# Shaping an antibody against a phosphopantetheine-binding protein

The target was a phosphopantetheine-binding protein from Actinomycetes: MTEWPAEFDKLLRTYLPLLSDGSPLTASTSLPDLGLDSMSTVGLLLDVEELYGVRIPDDQLRAETFASAAALWSVVANLRTD

The starting antibody Fv, numbered sequentially along each chain: VH: EVQLVESGPGLVKPSETLSLTCTVSRFRNSGLLLTWIRQPPGKGLEWIGGIDFLGDTDYSSWAKSRVTISVDTSKNQFSLKLSSVTAADTAVYYCARYRVLGHRVISAADLWGQGTLVTVSS VL: DIQMTQSPSSLSASVGDRVTITCQSIKSISSKYLGWYQQKPGKAPKLLIYEASTLASGVPSRFSGSGSGTDFTLTISSLQPEDFATYYCAGGPSYGIPATFGQGTKVEIK

Predicted starting complex, target first:
Amino acid sequence: MTEWPAEFDKLLRTYLPLLSDGSPLTASTSLPDLGLDSMSTVGLLLDVEELYGVRIPDDQLRAETFASAAALWSVVANLRTD
Amino acid sequence: EVQLVESGPGLVKPSETLSLTCTVSRFRNSGLLLTWIRQPPGKGLEWIGGIDFLGDTDYSSWAKSRVTISVDTSKNQFSLKLSSVTAADTAVYYCARYRVLGHRVISAADLWGQGTLVTVSS
Amino acid sequence: DIQMTQSPSSLSASVGDRVTITCQSIKSISSKYLGWYQQKPGKAPKLLIYEASTLASGVPSRFSGSGSGTDFTLTISSLQPEDFATYYCAGGPSYGIPATFGQGTKVEIK
């Protein structure tokens, strides 16, 4: 069982051009190393907020938040419990 | 409704640091990806560098050694510092944004500030 | 930095003429990152075309863009007096922040 929903995994993969099809996305793998750049980071932010109906607080818009799938999902999951 | 406003001193002495600020009225729509461009009098547009909302920067090859671009999201401000200026750095300096349309970033600078002239003179 | 070269550097044309400006890069550029800008004297640049061929809001339909790869074209189908300006293409790599400008094309009315 992954740490995040399949819907989130599918969304992430659309922003990770260097991740091979069928390869697992691990919790700590660097998203920048998988091809997440400034343009795609902006797109990912907006798509995640739309998909889950959340708004990530400005103080959590940090490089750490976008460093890994686990980091980003942790922020989103906490916002959804409210 | 969305505005970009450059500000800073219009005159800078040679060898000093040029310091400019770009204030963005609606950060989430205009501050996610911002670029600085300059134009020497009578010459073309010259890209300096850009910065995203995470503070990650990219610079033109000439700018890497002398330019620092930064963001202060709490103030809706982007800053440009250009060190060791000479007369060749005299230009109109613009900040510009990449537009969000729906959930996409349009990869073009669609909103520009009015520009601010910086003159390097002793 | 990807070098962008515009041609011609300047041109003179009459009202009603069809004007074509080209932009060429050494390396292939994604059409997604290619834009065209108009600048009139004393004014900030204005976006005309984004994603190589999409007309920006409020831009007259006489402007159009085409091309892909290393070669891109801006066309003004029927030049008007208000089209006297300098035109720039801009693009960049498919990663990072794209913003390398061509040297500009000055369009003068005869």

None of these antibodies was made or assayed; all structures and binding effects are predictions.

## The heavy and light loops

Round 1, heavy D52R + H103E + V105Y, was strongly disfavored by the calculation. In the starting design, the first reference, heavy D52 hydrogen-bonded to target S38, heavy H103 did the same with target E50, and heavy V105 lay against target M39 and V42. The variant could not be placed reliably. An acid facing target E50 and bulkier side chains elsewhere were plausible liabilities.

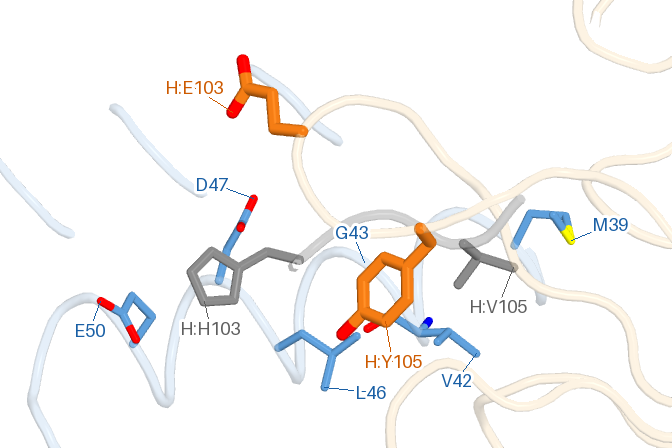
Heavy H103E + V105Y overlaid on the reference pose, with old side chains gray, new ones orange and target residues, including M39, V42 and E50, blue. Dashes in these pictures mark polar contacts in a single prediction; the discussion ignores those that don't recur across predictions.

Round 2 combined heavy L54D with light Y95R + G96E + P98V, and the modelled interface deteriorated sharply. Heavy L54 had touched target L61, R62, A63 and F66, while the light residues met target D37 and M39. No dependable pose emerged. Light G96 had hydrogen-bonded to target D37 through its backbone, so glutamate there may have introduced repulsion.

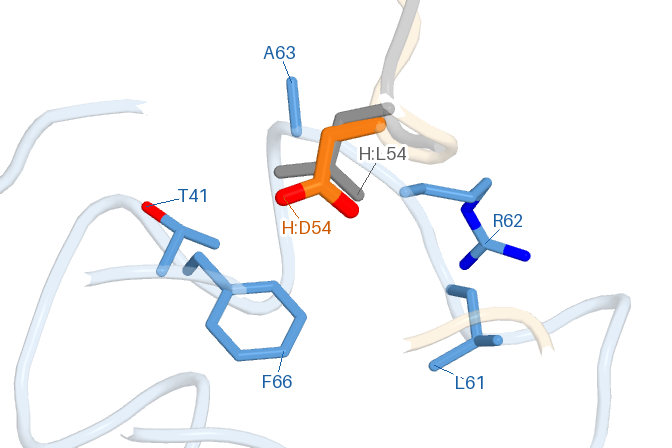
Heavy L54D overlaid on the reference pose near target L61, R62, A63 and F66.

In round 3, heavy R28Y + S107V with light P98Y left the prediction about level, and the reference stayed. Heavy Y28 gave up arginine's salt bridges to target E49 and D58 and its hydrogen bond to the target I56 backbone. Light Y98 lost target M39, and heavy L54 lost target L61. New packing of heavy V107 against target M39, or removing a positive charge beside target R55, may have compensated.

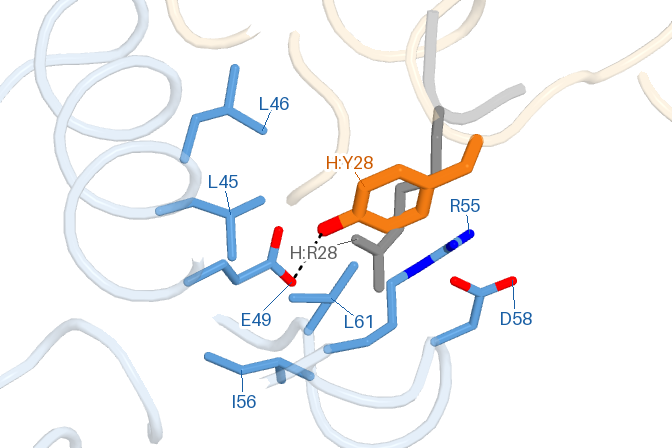
Heavy R28Y beside target E49, R55, I56 and D58.

Round 4, heavy L54F + Y98F + H103F + S107G, was predicted to destabilize the complex severely. Heavy F103 could not reproduce histidine's hydrogen bond to target E50, heavy position 98 lost its hydroxyl beside target M39, and heavy F54 may have crowded target R62 and A63. With the pose uncertain, none could be singled out.

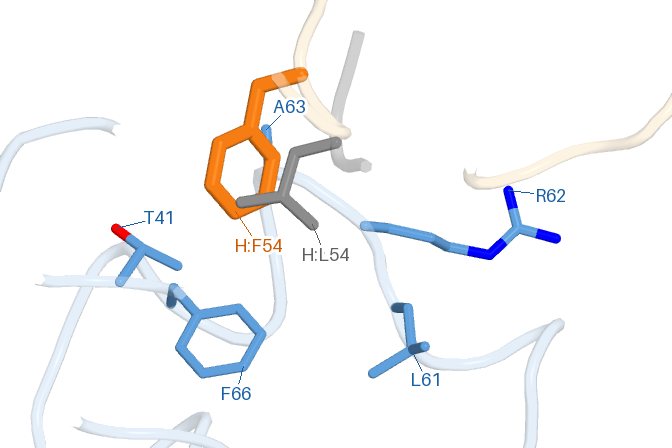
Heavy L54F near target L61, R62, A63 and F66.

## Around CDR-H2

Round 5 tested heavy D52L alone, which the calculation disfavored. Leucine is similar in shape to aspartate but cannot accept its hydrogen bond from target S38. The antibody no longer settled into a clear position, suggesting that this polar contact helped anchor it.

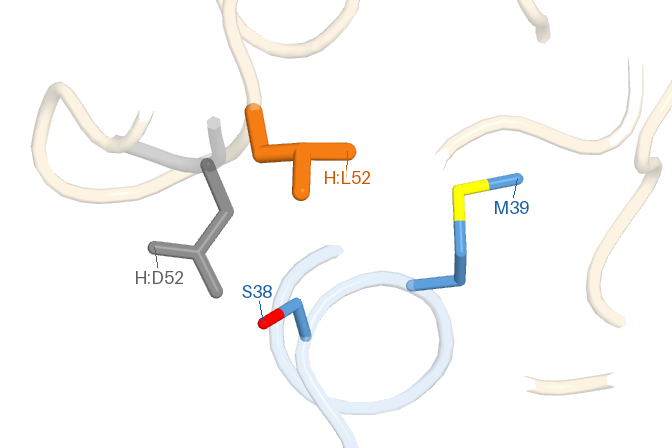
Heavy D52L beside target S38 and M39.

With heavy R28H + F53E + L54R in round 6, the modelled interface deteriorated greatly. Heavy F53 had nestled among target T41, V42, L45, L61 and F66. Putting a charge on that largely hydrophobic patch was probably costly, as was removing the salt-bridging heavy R28, though no trustworthy pose was available to check.

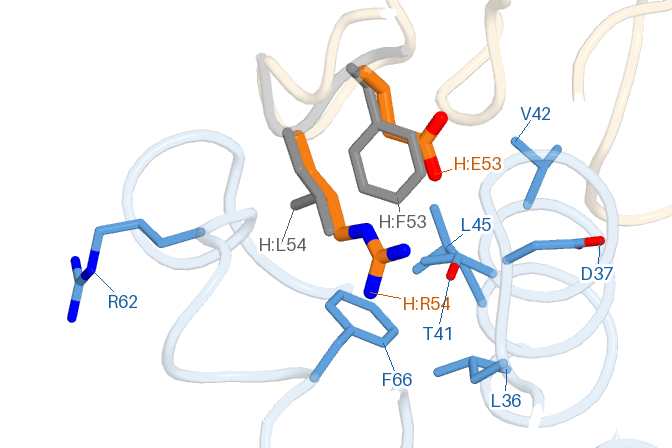
Heavy F53E + L54R overlaid on the reference pose near target V42, L45, R62 and F66.

Round 7 paired heavy V100R with light Y95P + I97L and was strongly disfavored. Heavy V100 had only grazed target L46, light I97 had brushed target S38, and light Y95 had rested on target D37. These modest contacts did not explain why the pose became unreliable, although proline might have distorted the light loop.

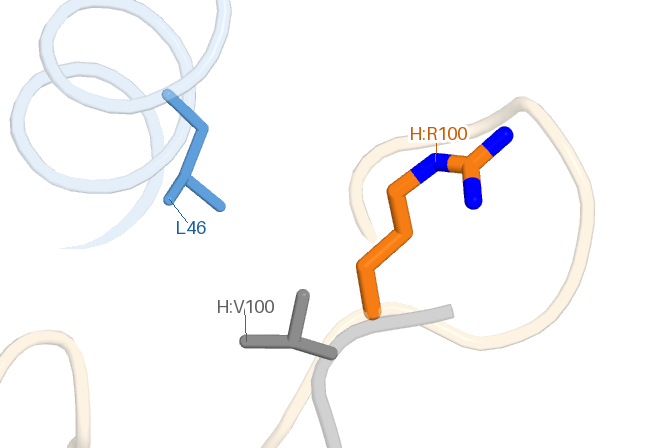
Heavy V100R overlaid on the reference pose beside target L46.

Round 8, heavy L54T, was predicted to stabilize the complex and became the reference. Threonine kept the contacts with target R62 and A63 while letting go of target L61 and F66. A compact, uncharged polar side chain may have suited this edge of the hydrophobic patch. The aspartate, phenylalanine and arginine tried here had all come with other replacements, leaving their own effects unknown.

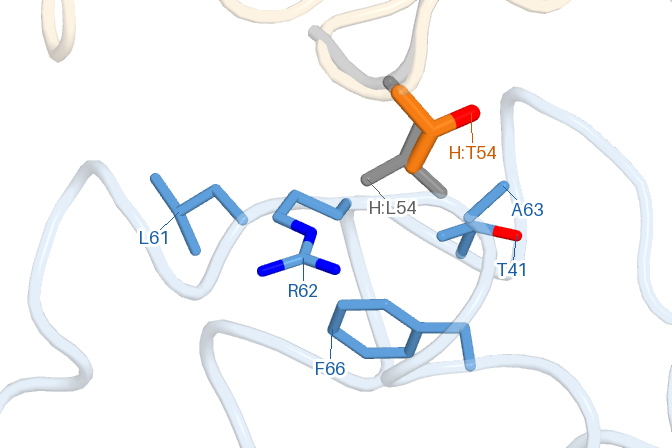
Heavy L54T near target L61, R62, A63 and F66.

## CDR-H3 and the acidic patch

In round 9, heavy H103N + I106V with light Y95G improved the modelled interface, and all were carried forward. In the reference, heavy H103 hydrogen-bonded to target D47 and E50; asparagine kept only the former bond in this model. Heavy position 106 stayed off the target, light position 95 still just skimmed target D37, and heavy V100 lost its packing against target L46. The contacts did not account for the gain.

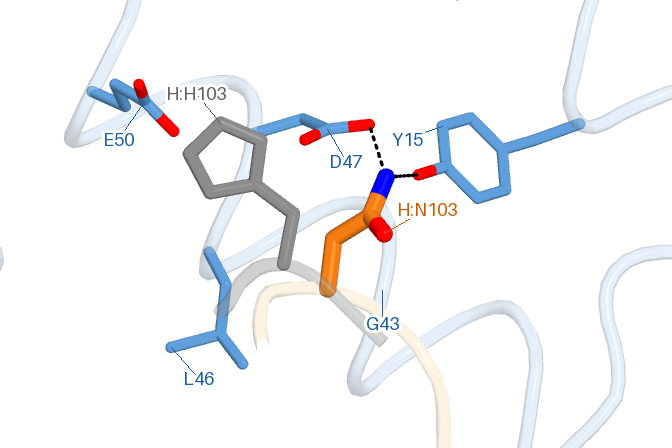
Heavy H103N beside target L46, D47 and E50.

## Around target S38 and M39

Round 10, heavy D52V + G102F with light I97F, was predicted to destabilize the complex. Heavy V52 still touched target S38 but lacked the hydrogen bond, and heavy F102 found no lasting partner. New packing of light F97 against target M39 and heavy V100 against target L46 apparently fell short of compensating.

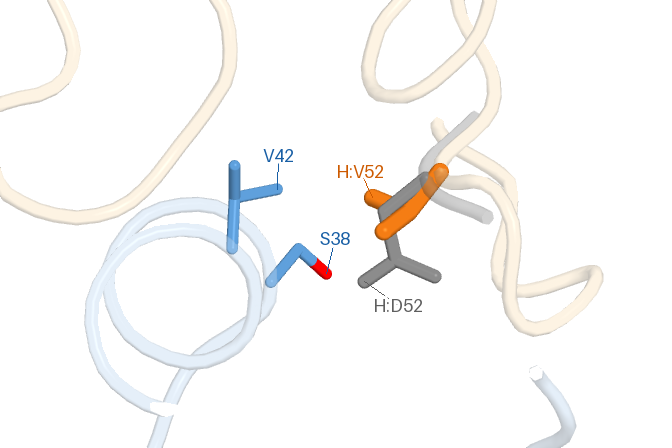
Heavy D52V beside target S38 and V42.

Round 11 brought heavy S107N with light I97M + P98L, which the calculation favored, making this the reference. Heavy N107 sat against target M39, which serine had hardly reached, and light M97 gained contact with target S38. Light position 98 had no persistent contact just before or after. A closer fit around these target residues was a plausible explanation, though no replacement was isolated.

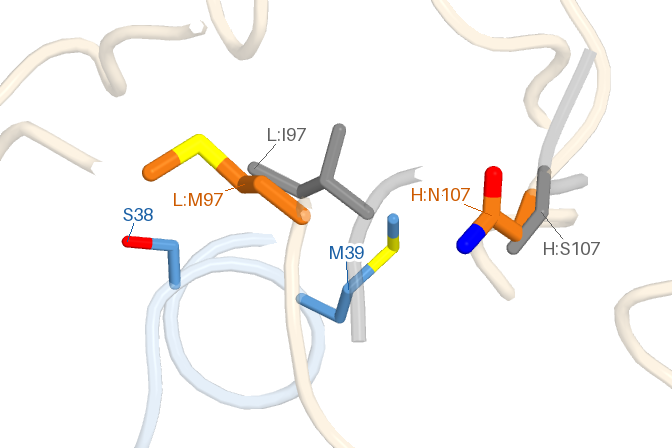
Light I97M and heavy S107N beside target S38 and M39.

Round 12 repeated heavy D52L on this reference, and it was strongly disfavored. Leucine pressed against target S38 and T41 without aspartate's hydrogen bond. Heavy N103 also lost a hydrogen bond to target E50 that it made in the reference, while heavy T73 gained one to the target D58 backbone. These distant changes suggested that the antibody had shifted without its polar anchor.

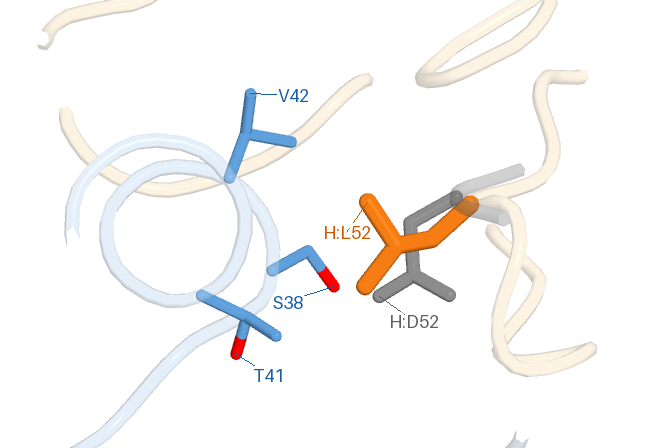
Heavy D52L beside target S38, T41 and V42.

In round 13, heavy T54S + Y98H + N103A with light M97Y made the modelled interface deteriorate badly. Each replaced residue had been engaged: heavy T54 with target R62 and A63, heavy Y98 with target M39, heavy N103 with target L46, D47 and E50, and light M97 with target S38. The variant's placement was uncertain. Alanine's inability to hydrogen-bond to the acids was one possible cause.

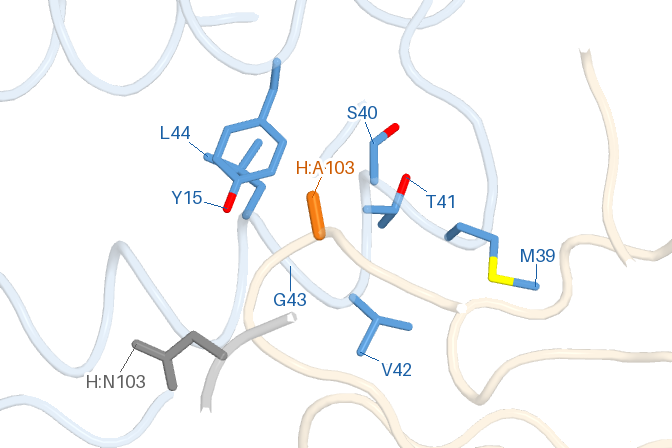
Heavy N103A overlaid on the reference pose near target Y15, M39, V42 and G43.

## The periphery and CDR-L3

Round 14, heavy N29E + D58E + L101V + A109L, was favored by the calculation and became the reference. None of these positions held a lasting contact with the target before or after, so direct interactions offered no explanation. An effect on loop shape was conceivable.

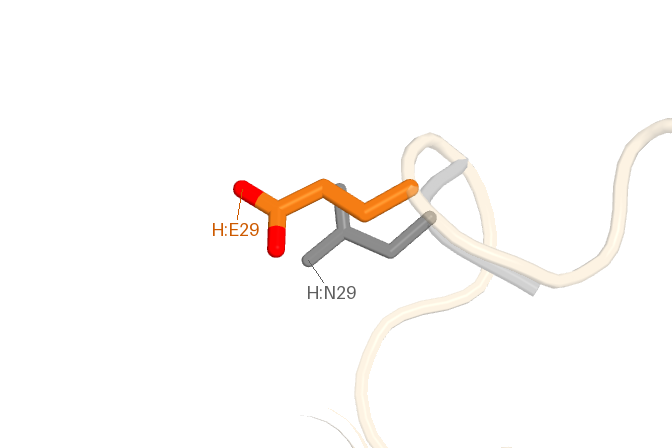
Heavy N29E, with no target residue near enough to draw.

Round 15, light M97L, left predicted binding essentially unchanged, so the reference kept methionine. Leucine preserved the contact with target S38 and also reached target M39, suggesting that either nonpolar side chain fitted and the extra contact added little.

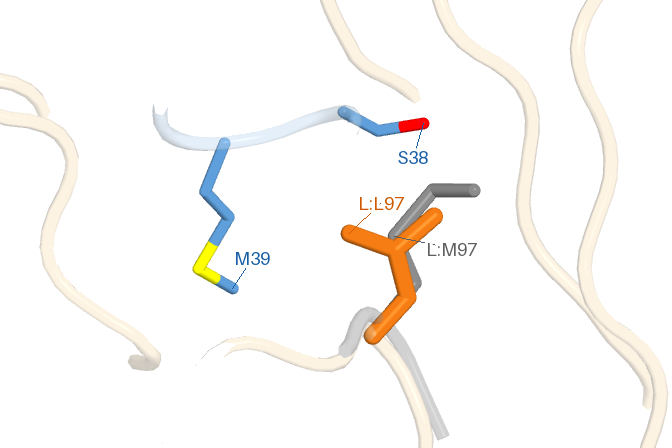
Light M97L beside target S38 and M39.

## The whole interface

The best design came from round 14 and was strongly favored over the start. It carried heavy N29E + L54T + D58E + L101V + H103N + I106V + S107N + A109L and light Y95G + I97M + P98L.

Its sequence was: VH: EVQLVESGPGLVKPSETLSLTCTVSRFRESGLLLTWIRQPPGKGLEWIGGIDFTGDTEYSSWAKSRVTISVDTSKNQFSLKLSSVTAADTAVYYCARYRVVGNRVVNALDLWGQGTLVTVSS VL: DIQMTQSPSSLSASVGDRVTITCQSIKSISSKYLGWYQQKPGKAPKLLIYEASTLASGVPSRFSGSGSGTDFTLTISSLQPEDFATYYCAGGPSGGMLATFGQGTKVEIK

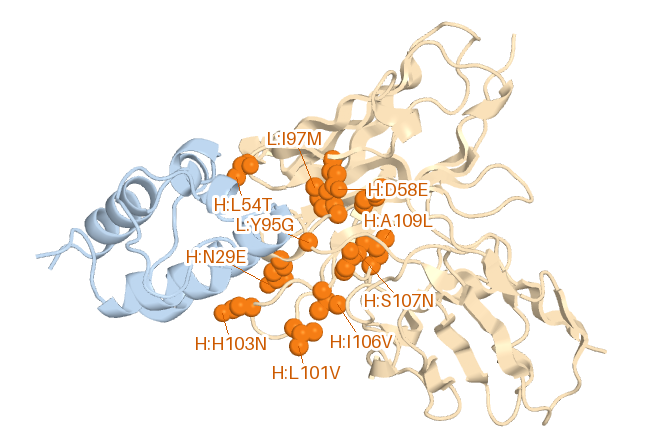
The final complex, with the target pale blue, the antibody pale orange and side chains that differ from the start as orange spheres.

The predictions favored a hydrophobic center bordered by polar contacts. In the confidently modelled final complex, aromatic heavy F53 covered the patch around target V42, L45, L61 and F66, with nonpolar heavy L32 alongside. Heavy L33, Y98, V105 and N107 surrounded target M39, and either methionine or leucine at light 97 suited target S38.

The clearest preferences came from single replacements: a hydrogen-bonding aspartate over leucine at heavy 52, facing target S38, and a compact threonine over leucine at heavy 54. The favored designs also offered target D47 and E50 a hydrogen-bond donor at heavy 103. Heavy R28 paired with target E49 and D58, although one combination dispensed with it at no clear predicted cost.

The calculation disfavored nonpolar residues at heavy 52. On the less certain evidence of combined replacements, it also argued against charge at heavy 53, charge or bulk at heavy 54, and acidic or nonpolar residues at heavy 103. Extra packing alone did not reliably improve predicted binding.